# Side-chain swaps in a minibinder against a Vibrio CYTH domain-containing protein

The surface covered by the binder in this study lies on a CYTH domain-containing protein from Vibrio. It is formed by several β-strands, their adjoining loops and one helix, and it mixes aliphatic and aromatic side chains with charged ones. The binder is a helical miniprotein of 67 residues.

Target sequence: MKTEIEIERKWLVRPTDEFFKMLESADCIESISQDYLYGDKMLSSRIRVINGVEAVLTIKESTDMVEKCEEKHFPISLDSALNHLKSSCKTINKKRYHVKWADGFVIHFDVFSGYLSGHITAEIEKLPLEKSIEFPCCFDREVTKEAWAKNVNLFDSHSKGLIPRLTA

Starting binder sequence: GEEEEDEDEEILIKLIKFAINKGIDKRFVRELLPIFREFGIPPEDRLEILEEFIKRQRKNKDKDEDD

In silico complex, binder last:
Amino acid sequence: MKTEIEIERKWLVRPTDEFFKMLESADCIESISQDYLYGDKMLSSRIRVINGVEAVLTIKESTDMVEKCEEKHFPISLDSALNHLKSSCKTINKKRYHVKWADGFVIHFDVFSGYLSGHITAEIEKLPLEKSIEFPCCFDREVTKEAWAKNVNLFDSHSKGLIPRLTA
Amino acid sequence: GEEEEDEDEEILIKLIKFAINKGIDKRFVRELLPIFREFGIPPEDRLEILEEFIKRQRKNKDKDEDD
């Protein structure tokens, strides 16, 4: 088990021709199924199955920097994780595309499905909050600081009609 | 064996009592217990998870006392 510090920023994404072309260039595509078992503003627990074969429990702790968190990962039983994810109405399903971008940054495009179908986000890890780079034209509004956009809150945000489904 | 299962459950109960005595919200414990049992988390990892929750709550309490 290993503690990791994660710095990430998040944007809404419009499904433009540029976006789809970027997805074609992805180095890695992950199918992710996940559910949050406990969560508040400062601490959350999440199970995640990746590509149907790897199951991980993550304890995520927020820091005093909103874009930065500490994560600890624990391998768990795949069968147990799959059974839970199949039964939970809150399970988040998405495909994550890893796309190389300028200056060595990697963009994680998350294309959601199920009750979040039509929602698309981009995340860039290790990009400080105040740093600006040339972003792809398909990036829309940055939502790094917006609570509704945190994955732990997406089921609640969906229930409140807050999930954007942008158009080209 | 059977004696190891009884010790694991006894250890889990002690961990829960320890966490509550250290001020972890009982709701956290209630949600963590099924996770510990359901997902095959070994006792040493359970302790580490609880320690992180305790550290977080102590950190918040210390900030309140400094006010």
């Amino acid at each position: 088990m290993k503690t990791e510090i994660e710095i990430e920023r998040k944007w809404l994404v419009r499904p433009t021709d540029e976006f789809f072309k970027m997805l074609e260039s992805a180095d890695c595509i992950e199918s992710i199924s996940q559910d949050y078992l406990y969560g508040d503003k400062m601490l959350s627990s999440r199970i995640r199955v990746i590509n149907g074969v790897e199951a991980v429990l993550t304890i995520k702790e927020s820091t005093d920097m909103v874009e930065k968190c500490e994560e600890k990962h624990f391998p768990i039983s795949l069968d147990s994780a799959l059974n839970h994810l199949k039964s939970s109405c809150k399970t988040i399903n998405k495909k994550r595309y890893h796309v190389k971008w300028a200056d060595g940054f990697v963009i994680h495009f998350d294309v959601f499905s199920g009750y979040l179908s039509g929602h698309i986000t981009a995340e860039i890890e290790k990009l400080p909050l105040e740093k600006s780079i040339e972003f792809p034209c398909c990036f829309d509004r940055e939502v790094t600081k917006e609570a509704w956009a945190k994955n732990v809150n997406l089921f609640d945000s969906h229930s409140k009609g807050l999930i954007p489904r942008l158009t080209a | 064996g059977e004696e190891e299962e009884d010790e694991d459950e006894e250890i889990l109960i002690k961990l829960i009592k320890f966490a509550i005595n250290k001020g972890i919200d009982k709701r956290f414990v209630r949600e963590l217990l099924p996770i510990f049992r359901e997902f095959g988390i070994p006792p040493e990892d359970r302790l580490e998870i609880l320690e992180e929750f305790i550290k977080r709550q102590r950190k918040n309490k210390d900030k309140d006392e400094d006010d």

All structures and outcomes are computed, with effects on binding inferred from models of the complex and not from experiment. Each design applies a set of swaps to the running best and is compared with it. Swaps always refer to binder residues. The first running best is the starting sequence, which the calculation cannot place reliably on the target.

## 1. E31Q/F39L/I49Y/E52L

The combination E31Q/F39L/I49Y/E52L ranks worse than the start and is set aside. It removes acidic groups from helices 2 and 3, shrinks residue 39 in the loop between them, and puts a large ring at position 49 in helix 3. Neither model is reliable enough for its contacts to explain the difference.

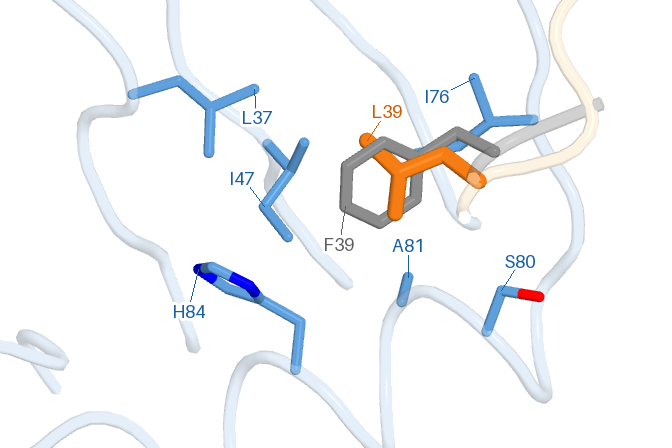
The F39L swap is shown with target L37, I47, I76 and H84, with the old side chain in gray, the new one in orange and target residues in blue. Here and below, any dashes link polar atoms that lie close in one sampled model; the text goes by what most predictions agree on, which may be fewer bonds.

## 2. F28Y/D45R/E48R

F28Y/D45R/E48R is disfavored by the calculation and is not kept. A ring in helix 2 gains a hydroxyl, while two acids in helix 3 become arginines. Despite this substantial shift in charge, the binder's placement remains uncertain.

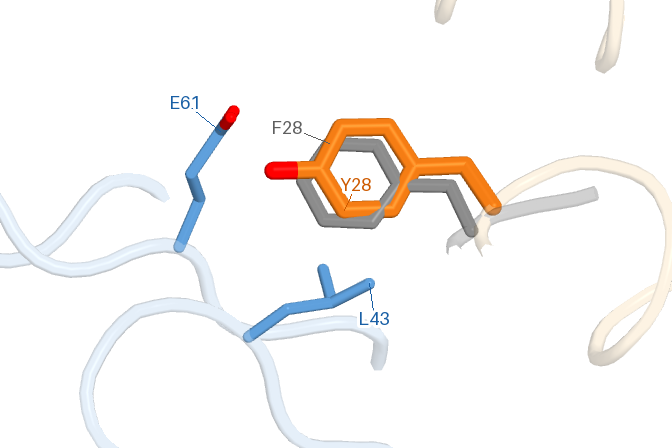
F28Y is shown with target L43 and E61, the old binder being laid onto the new pose.

## 3. E48P/R56K

With E48P/R56K, the design ranks worse than the start, which remains the running best. Both swaps lie in helix 3. Lysine preserves the charge at position 56, whereas proline lacks the backbone NH used in helical hydrogen bonding. A disturbed helix is plausible, but there is no dependable interface in which to check this.

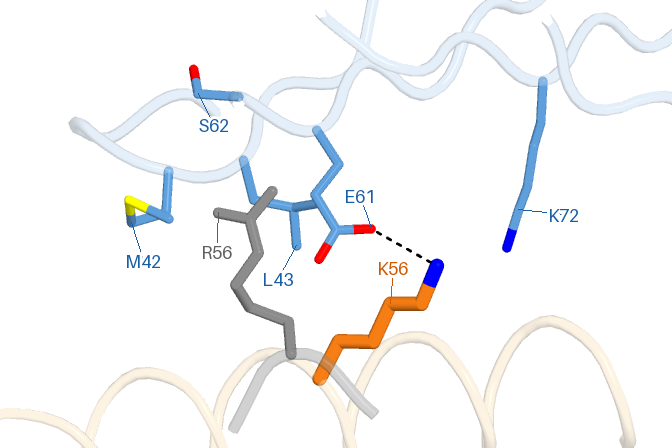
R56K is shown with target M42, L43, E61 and S62.

## 4. F39L/I49V/R56D

The calculation disfavors F39L/I49V/R56D, and the swaps are dropped. Hydrophobic side chains shrink in the loop and in helix 3, and the charge at position 56 is reversed. The binder has no well-defined position before or after, so the cause is unresolved.

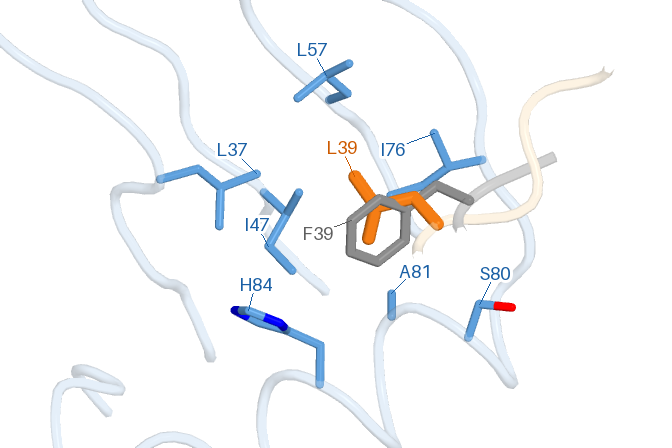
F39L is shown with target L37, I47, L57, I76 and H84.

## 5. D45I/I49L/R56M

D45I/I49L/R56M ranks worse, leaving the start in place. Helix 3 trades two charged residues for nonpolar ones and changes the branching at position 49. This added hydrophobic surface does not produce a trustworthy model of the complex.

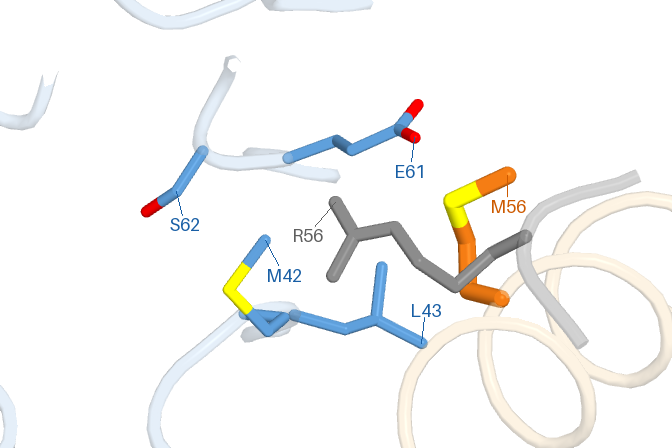
R56M is shown with target M42, L43, E61 and S62.

## 6. F18L/E52I

F18L/E52I ranks better and becomes the running best. Contacts can now be read from the model. Binder I52, in helix 3, rests against target I59 and K72, while binder L18 in helix 1 has no consistent contact. Isoleucine suits a site formed by an aliphatic residue and the hydrocarbon stem of a lysine, so E52I is the likelier contributor. An indirect effect of F18L through the fold cannot be excluded.

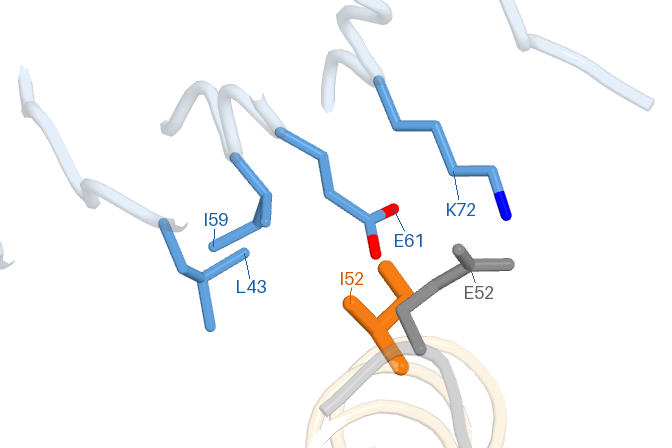
E52I is shown with target L43, I59, E61 and K72.

## 7. D45W/E48H/I49F

D45W/E48H/I49F ranks far worse and is discarded. In the running best, all three helix 3 residues lie against target F74. Binder E48 also forms a salt bridge with target K72, and binder I49 touches target I59. After the swaps, the complex is no longer placed reliably. Three new rings may crowd the space around target F74, and the lost charge pair may add to the cost.

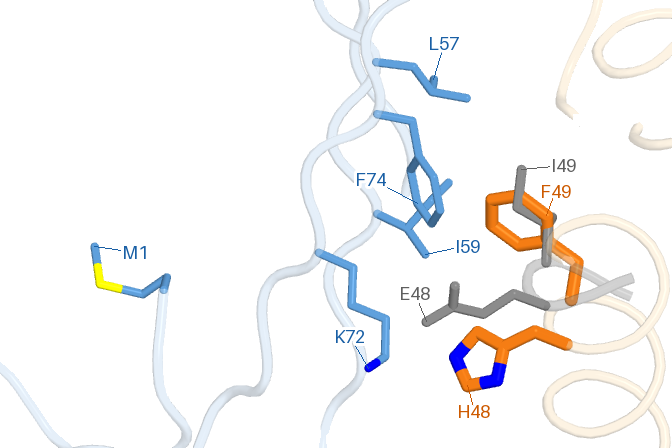
E48H and I49F are shown with target I59, K72 and F74.

## 8. E31W/I41E

The calculation strongly disfavors E31W/I41E, so design 6 stands. Before the swaps, binder E31 in helix 2 leans on target Y38, and binder I41 in the loop grazes target L57 and I76. Afterward, the binder's position is uncertain. Tryptophan may be too bulky, or glutamate may sit poorly beside nonpolar neighbors, but the two effects cannot be separated.

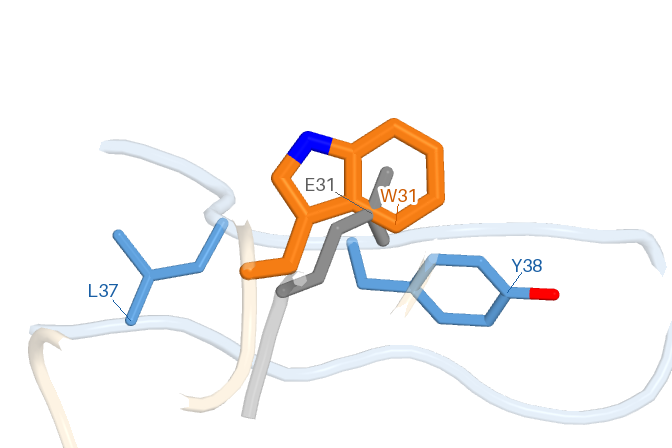
E31W is shown with target L37 and Y38.

## 9. F28Y/R56H/K59R/D62K

F28Y/R56H/K59R/D62K ranks far better, and all four swaps are carried into the new running best. In helix 2, binder Y28 keeps the phenylalanine's contact with target Y38 and also reaches target L43. In helix 3, binder R56 had paired with target D40 and touched target L43. Histidine gives up that salt bridge but lies against target M42, L43 and E61, hydrogen-bonding to the last.

Binder R59 forms a salt bridge with target E61, where lysine had no regular partner, and position 62 stays clear of the target. A compact polar ring and a far-reaching cation plausibly suit this partly nonpolar, partly acidic region, although no single swap can take the credit.

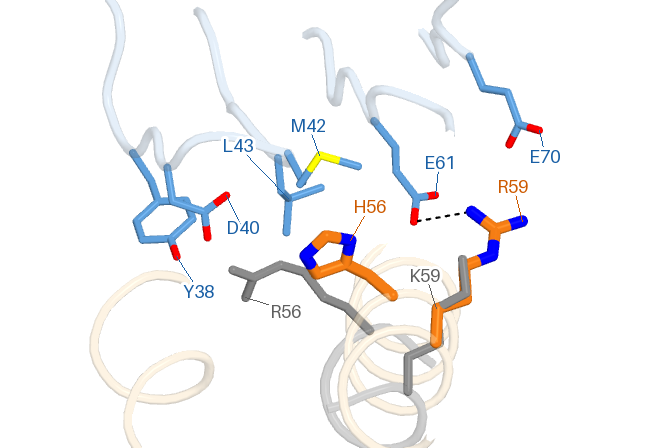
R56H and K59R are shown with target D40, M42, L43 and E61.

## 10. E38Y/D45H

E38Y/D45H ranks far worse and is not retained. Binder residue 38, in helix 2, keeps its backbone hydrogen bond to target S80, and the tyrosine adds side-chain contact there. Binder H45 touches target M1 as well as F74, the aspartate's partner. Elsewhere, binder E31 leaves target Y38, binder I41 moves from target I76 to L57, and binder K55 pairs with target E61. These mixed changes do not explain so large a decline.

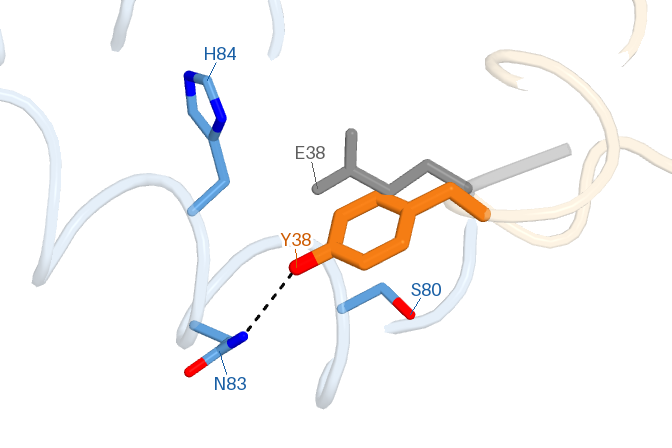
E38Y is shown with target S80, N83 and H84.

## 11. F39Y/I49L

The pair F39Y/I49L is strongly disfavored, and design 9 remains the running best. Binder F39 occupies a pocket lined by target L37, I47, I76, S80, A81 and H84, with a backbone-to-backbone hydrogen bond to target S77. Binder I49 sits against target I59 and F74. Although both swaps look conservative, the model loses its reliable placement. A hydroxyl may be hard to accommodate in this largely nonpolar pocket, though the altered shape at position 49 could also be responsible.

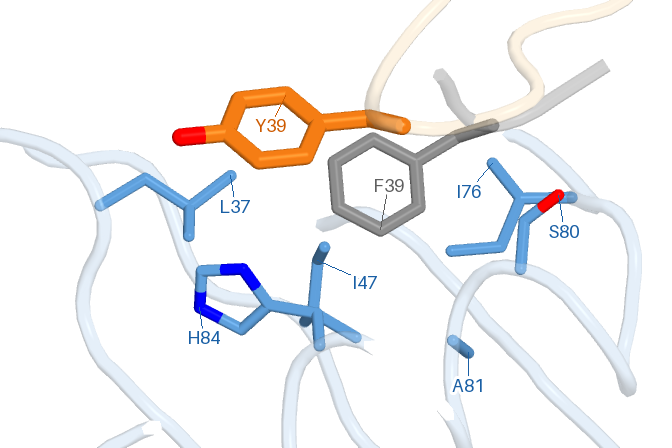
F39Y is shown with target L37, I47, I76, S80, A81 and H84.

## 12. E38P/I41L/D45E/E48F

E38P/I41L/D45E/E48F ranks worse and is dropped. Binder P38 preserves the backbone bond to target S80, binder L41 adds target F74 to its contact with I76, and binder E45 stays on target F74. Binder F48 spreads over target M1, K72 and F74, at the expense of the salt bridge to K72. Binder F36 gains contacts, while binder E31 loses target Y38. Broader nonpolar contact is evidently not sufficient, but the source of the penalty is unclear.

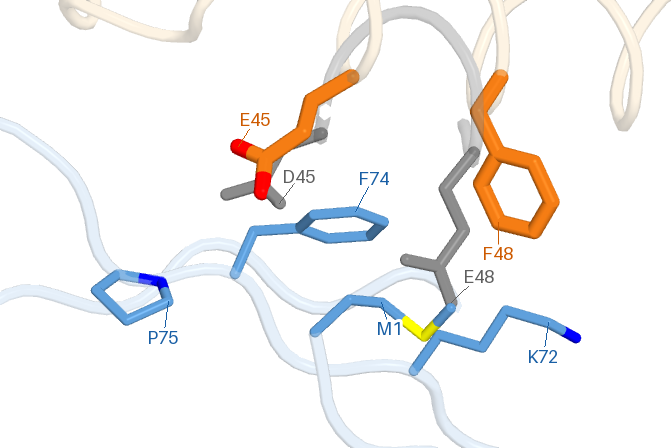
E48F and D45E are shown with target M1, K72 and F74.

## 13. Y28H/E31A/E48Q/I49L

With Y28H/E31A/E48Q/I49L, the design ranks far worse, and the running best is unchanged. The smaller side chains at binder positions 28 and 31 both lose target Y38, and position 28 also loses target L43. Binder Q48 forms no salt bridge and only brushes target F74. Binder L49 keeps target I59 and F74 and adds L57. The combined retreat from the two aromatic residues of the target is a plausible cause.

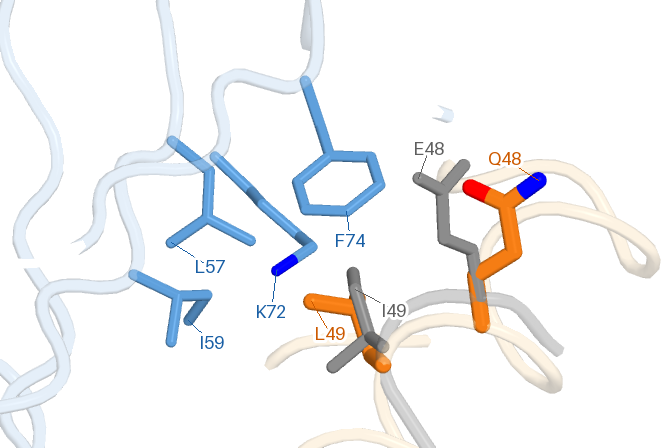
I49L and E48Q are shown with target L57, I59, K72 and F74.

## 14. G1S/E31I/N60L

G1S/E31I/N60L is favored by the calculation and becomes the running best. The binder's first residue stays away from the target, while binder I31 offers target Y38 a nonpolar surface in place of an acid. In helix 3, binder L60 meets target K41 and M42, which asparagine did not consistently reach.

Nearby, binder R59 gains contact with target M42 and a hydrogen bond to the backbone of target S62, and binder K55 pairs with target E61. Binder F39 loses its contact with target L37. Better hydrophobic matching at positions 31 and 60 is a reasonable reading, though their shares are unknown.

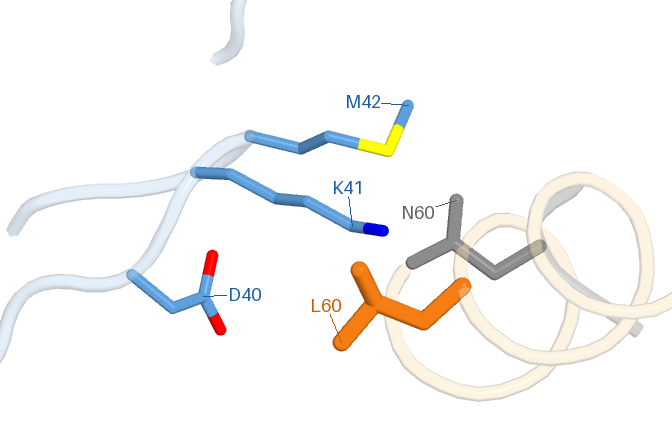
N60L is shown with target D40, K41 and M42.

## 15. Y28T/F39S/D45A/H56V

Y28T/F39S/D45A/H56V ranks far worse and is discarded. Binder S39 retains only target I76 from the phenylalanine's pocket and loses the backbone bond to target S77. Binder T28 no longer reaches target Y38, although binder A45 still touches target F74.

In the running best, binder H56 hydrogen-bonds to target D40 and touches M42 and L43. Valine cannot make that bond and lies against target Y38 and L43 instead. Binder L60 loses both its partners, and binder R59 its bond to target S62. The emptied pocket probably matters, but the losses span the interface.

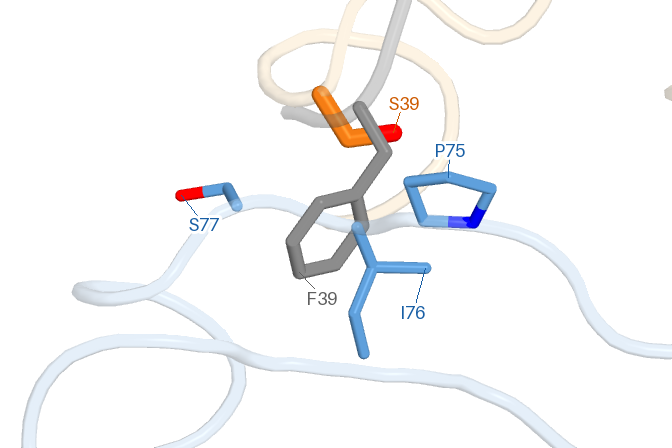
F39S is shown with target P75, I76 and S77, the old binder being laid onto the new pose.

## 16. D45V/I52F/H56R/K63W

The calculation strongly disfavors D45V/I52F/H56R/K63W, and design 14 stays. The binder shifts on the target, though binder V45 remains on target F74. Binder F52 leaves target I59 and F74, lying instead against E61, E70 and K72. Binder R56 exchanges target D40, M42 and L43 for a salt bridge to E61 and a bond to the S62 backbone. Binder W63 meets target T63, M65 and V66, whereas lysine touched M42.

Binder Y28 and F53 both lose target Y38. The larger side chains may push helix 3 into a less suitable position, for which the new contacts do not compensate.

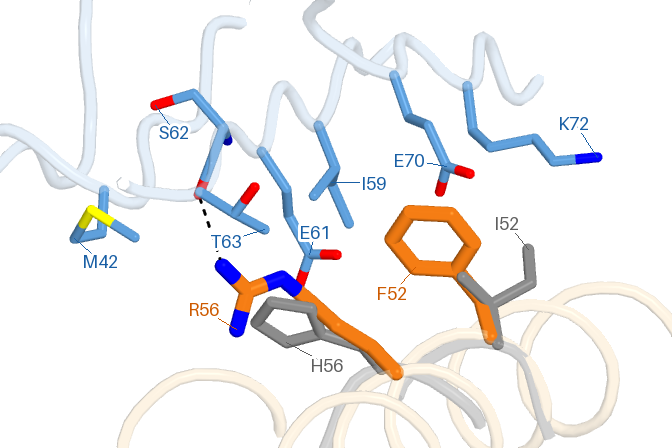
H56R and I52F are shown with target M42, I59, E61, S62 and K72, the old binder being laid onto the new pose.

## 17. L15M/E44S/E48I

L15M/E44S/E48I ranks about the same as the running best and is not adopted. Binder positions 15, in helix 1, and 44, in helix 3, have no persistent target contact before or after. Binder I48 touches target M1 and F74 just as the glutamate does. In design 14 that glutamate is no longer paired with target K72, which may explain why its charge appears dispensable.

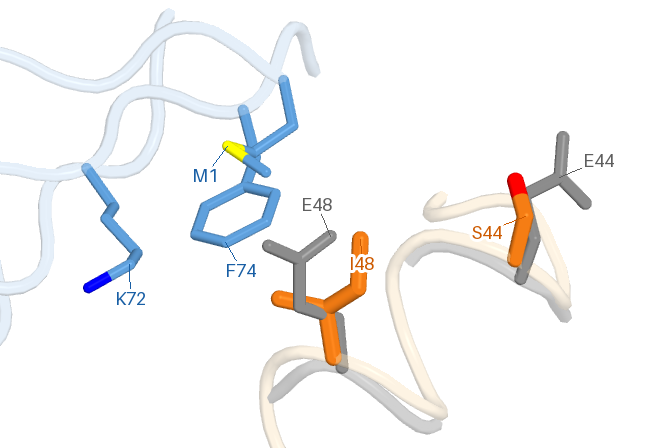
E48I and E44S are shown with target M1, K72 and F74.

## 18. L33N/E38Y

L33N/E38Y ranks worse and is not kept. Binder Y38 retains the backbone bond to target S80, lies against that residue and hydrogen-bonds to target N83. Binder position 33 is out of contact with either side chain. Although binder F39 regains target L37, helix 2 loosens: binder Y28 and I31 lose target Y38, and binder I35 loses target L37. Design 10 also loses the contact from position 31, suggesting that E38Y may displace this helix, though asparagine could equally unsettle the fold.

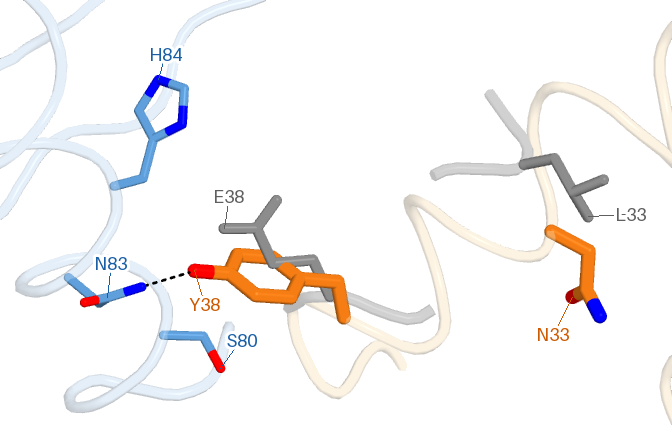
E38Y and L33N are shown with target S80, N83 and H84.

## The resulting binder and its site

The best design overall is design 14, which accumulates G1S/F18L/F28Y/E31I/E52I/R56H/K59R/N60L/D62K. It ranks far better than the start, and its interface is predicted with confidence.

Final binder sequence: SEEEEDEDEEILIKLIKLAINKGIDKRYVRILLPIFREFGIPPEDRLEILEIFIKHQRRLKKKDEDD

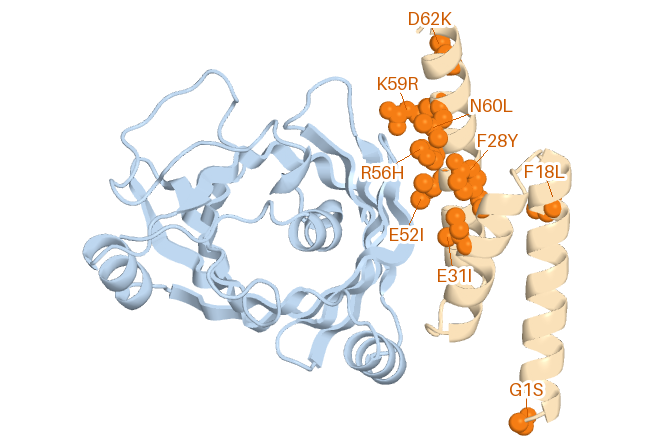
The final complex is shown with the target in pale blue, the binder in pale orange and the side chains that differ from the start as orange spheres.

Because swaps were always made in groups, the preferences at individual positions are inferences. The predictions favor phenylalanine at binder position 39, filling the pocket of target I47, I76, S80, A81 and H84, with neighboring backbone bonds to target S77 and S80. They favor isoleucines at binder positions 49 and 52 over target I59 and F74. Target Y38 is best covered by aromatic and aliphatic side chains, here binder Y28, I31 and F53.

Further along helix 3, the preferred chemistry is mixed. Binder H56 supplies a compact hydrogen-bonding ring beside target D40, binder K55 and R59 supply positive charge for target E61, and binder L60 covers target K41 and M42. Binder D64 adds a salt bridge to target K41, while position 48 appears to accept either glutamate or isoleucine.

The predictions disfavor designs that alter binder F39 or I49, replace the acids at binder positions 38 and 45, add bulky rings along helix 3, or withdraw side chains from target Y38. Extra contacts at one position are of little predicted value when the binder loses its fit elsewhere.